# Designing a minibinder for a Pseudomonadaceae cold-shock protein

A surface of strands and loops that mixes polar and nonpolar groups poses a chemical problem: a binder must fit closely while compensating for the hydrogen bonds to water that it breaks. Here the surface belongs to a Pseudomonadaceae cold-shock protein, and the binder is a helical miniprotein of 69 residues.

Target sequence: MDKPYDESPSAPTTGDDTPVVQHQGLVIELDAGQGRGRIETTDGRQLPFHRRDVAGGAFDGLRKGDQVRFAEELGDEGPEARKVERGEV

Starting binder: HSEREFRRLIRELREVIREVAQGRRSEEIMNRFFRLAFALNRLARESGGRNAEIVRELVREYNEGLAAQ

Predicted complex (target, then binder):
């Protein structure tokens, strides 16, 4: 069983892929019709994200209450969540 | 009641932060951090901004520990 260590998202413990630090959060809102969502961060902030910001095109698999990991990046309207992926598999 | 649980969860969070500061990273550690942080944030909202500031600082320490690799 390779799941816990196969480093299958693109960012295993090697640290070679993308951002060095990923934040963790909870999906608190989803609007499938507009392709938008909102994540509450572990430090109590709320960040928006869009369908394109979800890794692997997995936006439609997200549900309110899901644990996610993401990169926090500054967008035109302030901080946003990008490269969003589920934290528990 | 909730202050006692807050303190207990803070001790657990500090343990997680120490592990990360030692260079340990695993999905298990990250999941513990996630659960602790959200439970603490919920309790901090009940008790006010002082406790929320404590949680925010510990979350910063966790993230710094991850970045220091």
């Amino acid at each position: 069983m390779d799941k816990p260590y196969d480093e299958s998202p693109s960012a295993p413990t090697t640290g070679d892929d993308t951002p060095v630090v990923q934040h963790q959060g909870l999906v608190i809102e989803l609007d499938a019709g507009q392709g938008r969502g909102r994540i509450e961060t572990t430090d109590g902030r709320q960040l928006p994200f869009h369908r394109r910001d979800v890794a692997g095109g997995a936006f439609d698999g997200l549900r309110k209450g899901d644990q996610v990991r993401f990169a926090e990046e500054l967008g035109d309207e302030g901080p946003e969540a990008r490269k969003v992926e589920r934290g528990e598999v | 009641h909730s202050e006692r649980e807050f303190r207990r969860l803070i001790r657990e969070l500090r343990e997680v932060i120490r592990e990360v500061a030692q260079g340990r990273r695993s999905e298990e550690i990250m999941n513990r951090f996630f659960r602790l942080a959200f439970a603490l944030n919920r309790l901090a909202r009940e008790s006010g901004g002082r406790n929320a500031e404590i949680v925010r600082e510990l979350v910063r320490e966790y993230n710094e520990g991850l970045a220091a690799q």

Nothing here is measured; every structure and every effect on binding is a model's prediction. Each mutant is made from, and compared with, the best design so far, called the working design. Residues belong to the binder unless marked as the target's.

## Leucine in place of Phe33, isoleucine in place of Asn63

Phe33 lies in helix 2 and Asn63 in helix 3. The starting binder cannot be placed reliably on the target, so their contacts are unknown. Is this mutant predicted to be better, worse or tied?

Result: Worse. Its placement is also uncertain, so contacts offer no explanation.

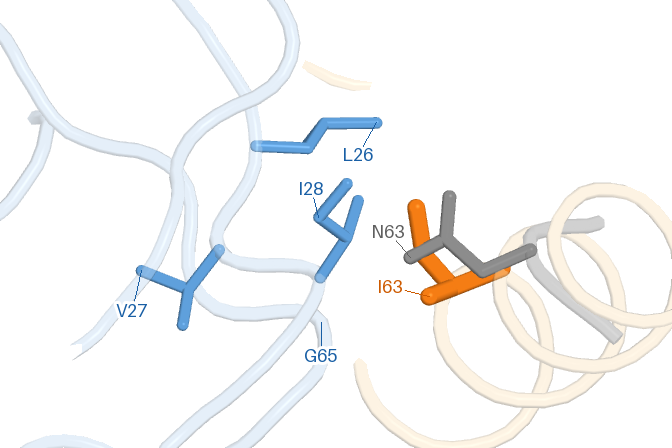
Isoleucine (orange) in place of Asn63 (gray), with the old binder overlaid on the new pose, near target Leu26, Val27, Ile28 and Gly65 (blue). In every panel, a dashed line is a polar contact in that particular model; only those that persist from model to model count as bonds in the text.

## Glycine in place of Phe38

This change removes a helix 2 ring whose partners are unknown. Is predicted binding stronger or weaker?

Result: Weaker. No dependable pose emerges, and glycine's flexibility may destabilize the helix.

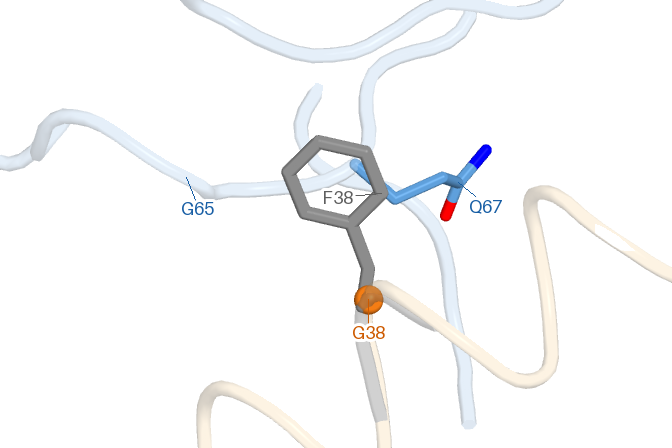
Glycine in place of Phe38, overlaid near target Gly65 and Gln67.

## Tryptophan in place of Phe33, tyrosine in place of Phe38

Both helix 2 positions, still without known contacts, stay aromatic. Where should this mutant rank against the working design?

Result: Below it in predicted binding. The pose remains unresolved, as does the cause.

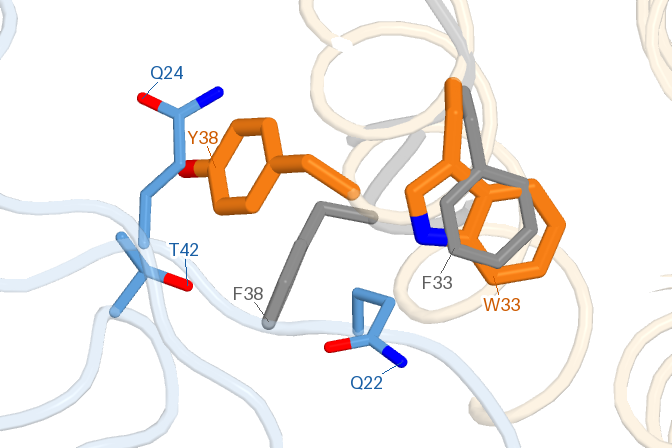
Tryptophan in place of Phe33 and tyrosine in place of Phe38, overlaid near target Gln22, Gln24 and Thr42.

## Histidine in place of Phe33, valine in place of Phe34

Neighboring helix 2 rings with no established partners give way to smaller side chains. Is the prediction better, worse or a tie?

Result: Far better, and this becomes the working design. The binder now has a well-defined pose, with His33 against target Thr42 and Val34 against target Gln24, Leu26 and Gln67. Less bulk may let the helix approach the strands, though neither change can be credited alone.

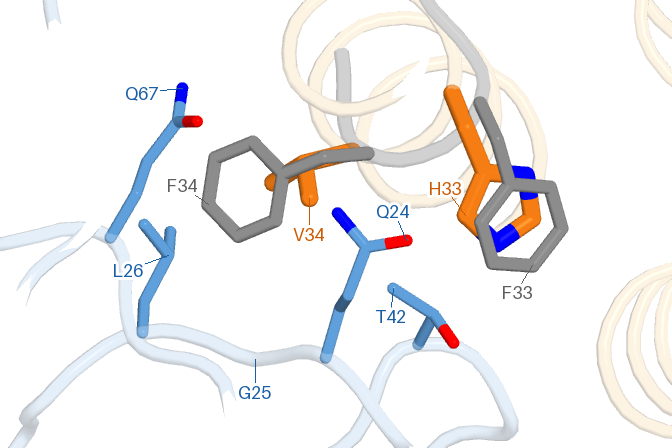
Histidine in place of Phe33 and valine in place of Phe34, with target Gln24, Leu26, Thr42 and Gln67.

## Arginine in place of Val59

Val59, in helix 3, rests against target loop residues Thr42 and Asp43. Should the mutant bind more strongly or more weakly?

Result: Far more weakly, the model predicts, and the pose becomes uncertain. Despite the nearby aspartate, this spot seems to need compact nonpolar packing more than a positive charge.

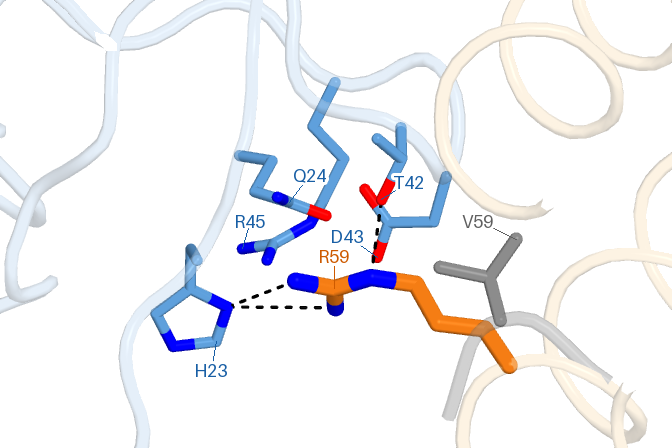
Arginine in place of Val59, with target His23, Gln24, Thr42 and Asp43.

## Asparagine in place of Met30

Met30, in helix 2, lies against target Gln24 and Arg69, and its backbone hydrogen-bonds to that glutamine. How should the mutant rank?

Result: Below the working design in predicted binding. Asn30 hydrogen-bonds to target Gln24 but lacks methionine's packing, and Tyr62 loses its hold on the same glutamine. New contacts from Asn31 and Asn63 apparently do not compensate.

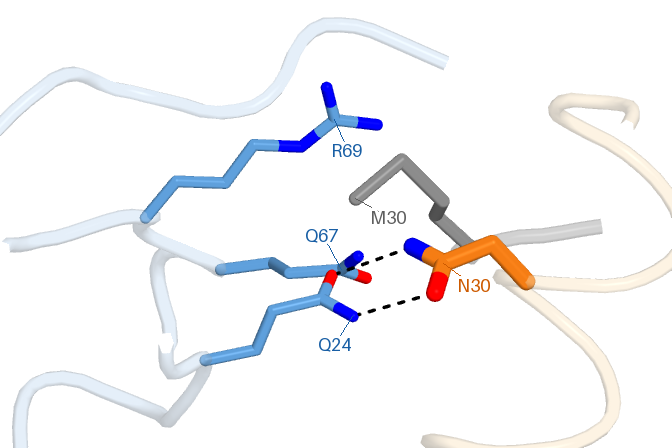
Asparagine in place of Met30, with target Gln24, Gln67 and Arg69.

## Aspartate in place of Phe38, glutamine in place of Tyr62

Phe38 covers target Gly25, Leu26, Glu40, Thr41 and Thr42. Tyr62, in helix 3, leans on and hydrogen-bonds to target Gln24. Is the prediction better, worse or a tie?

Result: Far worse, with no reliable placement. Losing both rings probably costs packing, and target Glu40 may repel the aspartate, but the effects cannot be separated.

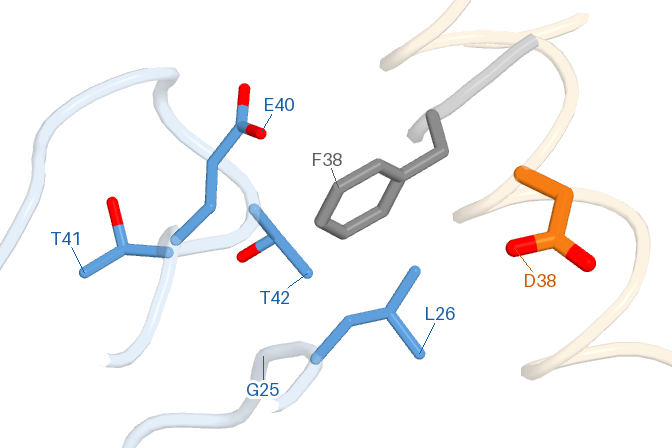
Aspartate in place of Phe38, laid onto the earlier pose beside target Gly25, Leu26, Glu40, Thr41 and Thr42.

## Histidine in place of Tyr62

A smaller ring replaces the one lying against target Gln24. Is predicted binding stronger or weaker?

Result: Far weaker. His62 keeps a hydrogen bond to target Gln24 but no longer packs against it. Val34 gains contact with target Thr42, while Met30 parts from target Arg69. The hydrogen bond alone seems insufficient without tyrosine's broader ring.

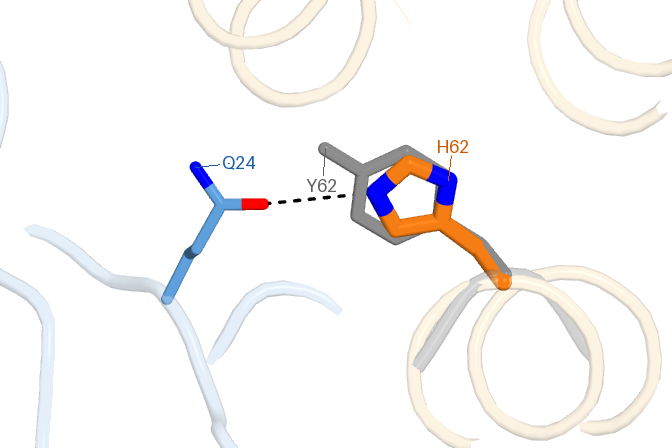
Histidine in place of Tyr62, overlaid beside target Gln24.

## Methionine in place of Phe38

A flexible side chain replaces the ring covering target Gly25, Leu26 and Glu40 through Thr42. Where should this mutant rank?

Result: Above the working design in predicted binding, so the change is carried forward. Met38 touches the same target residues, so the contacts do not explain the gain. It may follow the surface more closely while remaining nonpolar.

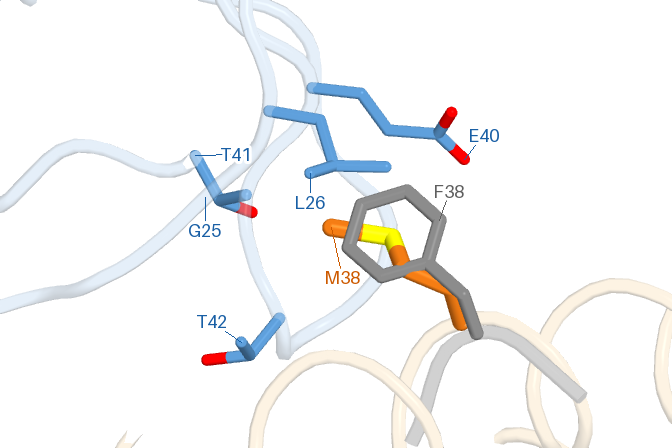
Methionine in place of Phe38, with target Gly25, Leu26, Glu40, Thr41 and Thr42.

## Leucine in place of His33, glutamine in place of Val59

His33 now only grazes target Gln24 and Thr42, while Val59 sits against target Thr42 and Asp43. Is the prediction better, worse or a tie?

Result: Far worse, and the pose is no longer trustworthy. Glutamine, like arginine, may be too long and polar for position 59, although Leu33 could also contribute.

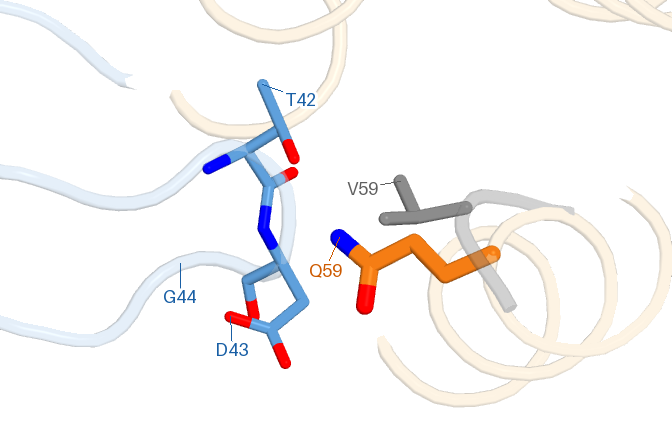
Glutamine in place of Val59, laid onto the earlier pose beside target Thr42, Asp43 and Gly44.

## Threonine in place of Met30, glutamine in place of Asn41

Met30 spans target Gln24 and Arg69. Farther along helix 2, Asn41 hydrogen-bonds to the backbone of target Thr42. Is predicted binding stronger or weaker?

Result: Far weaker, without a settled pose. Threonine may be too short to pack, or glutamine too long for the hydrogen bond.

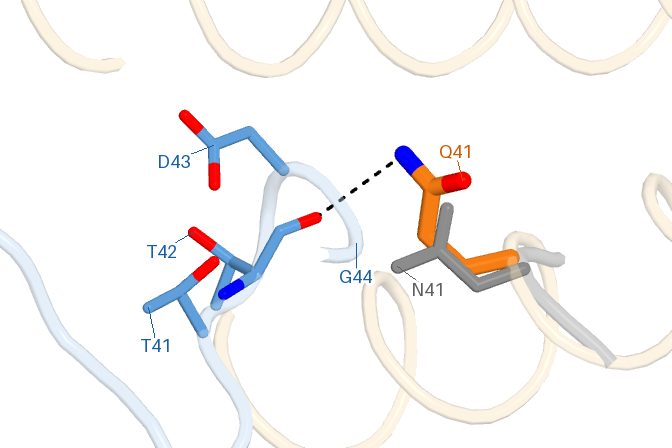
Glutamine in place of Asn41, with target Thr41, Thr42, Asp43 and Gly44.

## Serine in place of Asn63

Asn63 makes glancing contact with target Gln22 and His23. How should the mutant rank?

Result: Far below the working design in predicted binding, with its placement in doubt. Asparagine's light contacts do not explain so large a loss.

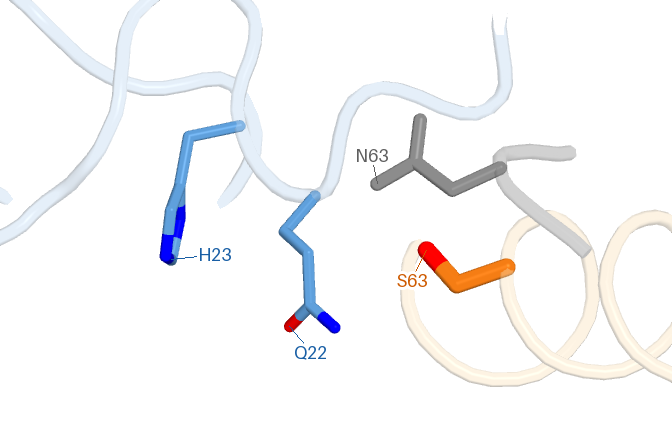
Serine in place of Asn63, with target Gln22 and His23.

## Tryptophan in place of Met30

A double ring replaces the chain lying across target Gln24 and Arg69. Is the prediction better, worse or a tie?

Result: Far worse. Trp30 keeps both partners and adds target Gln67, Val68 and Gly87, but its backbone no longer bonds to target Gln24. Glu27 also loses its hydrogen bond to the backbone of target Glu88. The extra bulk may push these polar pairs out of alignment.

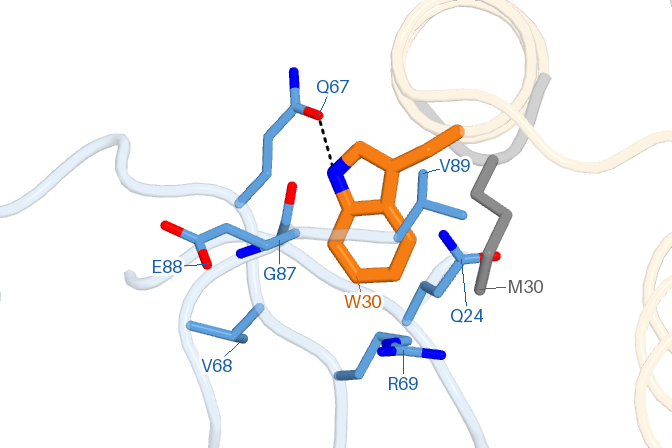
Tryptophan in place of Met30, with target Gln24, Gln67, Val68, Arg69, Gly87 and Glu88.

## Serine in place of Val59

A small polar side chain replaces the valine resting on target Thr42 and Asp43. Is predicted binding stronger or weaker?

Result: Far weaker. Ser59 only brushes target Thr42, although His33 gains contacts with target Gln24 and Thr42. Serine is probably too small and polar to fill valine's space.

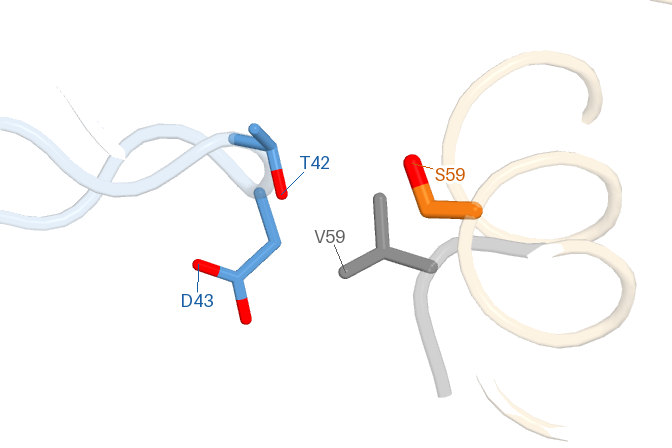
Serine in place of Val59, with target Thr42 and Asp43.

## Lysine in place of Glu27

Glu27, in helix 2, forms a salt bridge with target Arg69. It also touches target Glu88 and hydrogen-bonds to its backbone. Where should this charge reversal rank?

Result: Below the working design in predicted binding. Lys27 lies along target Glu88 and Val89, bonding to the latter's backbone. Losing the salt bridge is the likely cost.

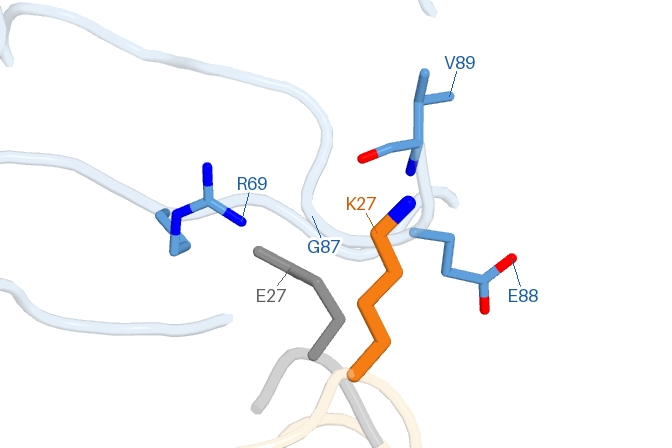
Lysine in place of Glu27, with target Arg69, Gly87, Glu88 and Val89.

## Histidine in place of Arg45

The binder's Arg45, in helix 2, forms a salt bridge with target Glu40. Is the prediction better, worse or a tie?

Result: Worse. His45 makes no lasting contact with the target, probably because histidine is shorter and mostly uncharged.

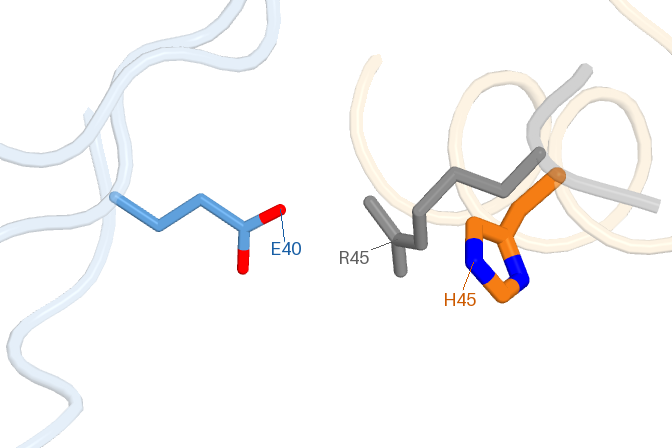
Histidine in place of Arg45, with target Glu40.

## Arginine in place of Glu3, leucine in place of Glu64

Neither Glu3, in helix 1, nor Glu64, in helix 3, consistently touches the target. Is predicted binding stronger or weaker?

Result: Stronger, and both changes are kept. Arg3 has no steady target partner and Leu64 just reaches target Val21, so contacts explain little. Removing negative charge may suit this acidic target, but neither change is tested alone.

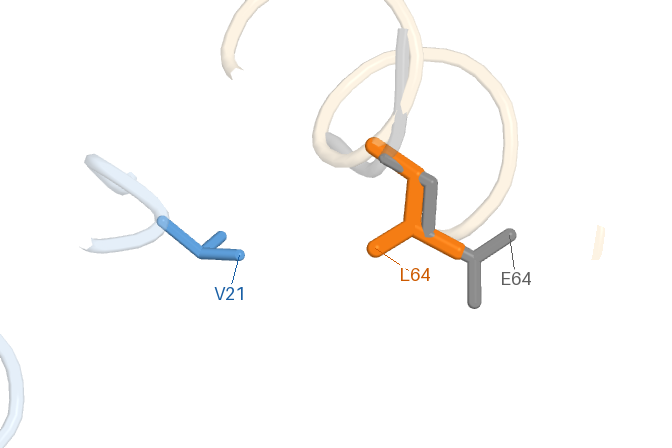
Leucine in place of Glu64, with target Val21.

## Serine in place of Met30, tryptophan in place of Leu66

Met30 presses against target Gln24 and Arg69, while Leu66, in helix 3, skims that glutamine. How should the mutant rank?

Result: Below the working design in predicted binding. Ser30 hydrogen-bonds to target Gln24, Gln67 and Arg69, and Trp66 grazes that arginine. However, Glu27 and Tyr62 lose hydrogen bonds, and Asn31 loses its packing against target Gln67. The new bonds may not repay these losses, and either change could be responsible.

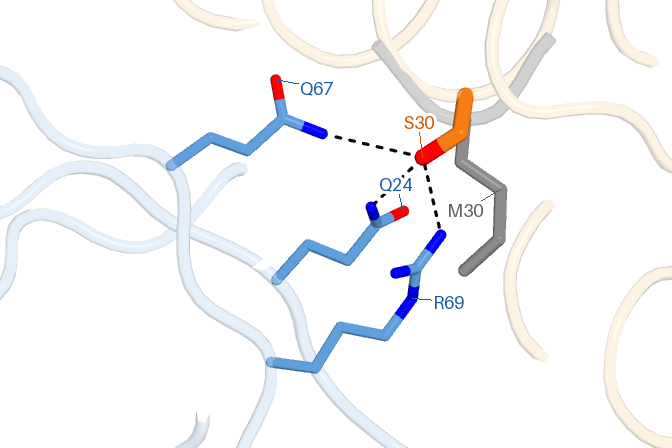
Serine in place of Met30, with target Gln24, Gln67 and Arg69.

## What this target wants from a binder

The best design overall carries Arg3, His33, Val34, Met38 and Leu64, and is predicted to bind far better than the starting binder.

Final binder: HSRREFRRLIRELREVIREVAQGRRSEEIMNRHVRLAMALNRLARESGGRNAEIVRELVREYNLGLAAQ

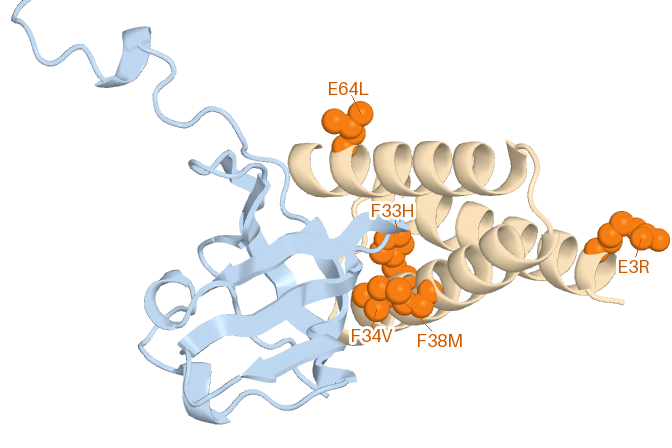
The final complex, with the target pale blue, the binder pale orange and side chains that differ from the start as orange spheres.

The predictions favor an interface carried by helices 2 and 3, centered on nonpolar side chains of moderate size. Met30 lies against target Gln24 and Arg69, Val34 and Met38 against target Leu26 and Thr42, and Val59 against target Thr42 and Asp43. His33, introduced together with Val34, also meets target Thr42.

Around this center, they favor Tyr62 for both packing and hydrogen bonding at target Gln24, and salt bridges from Glu27 to target Arg69 and from Arg45 to target Glu40. The preferred design also keeps Asn41, bonded to the backbone of target Thr42, and Asn63, now against target Val21.

The predictions argue against paired phenylalanines at 33 and 34, short polar or very bulky residues at 30, polar or charged residues at 59, smaller residues at 62 or 63, and breaking either salt bridge.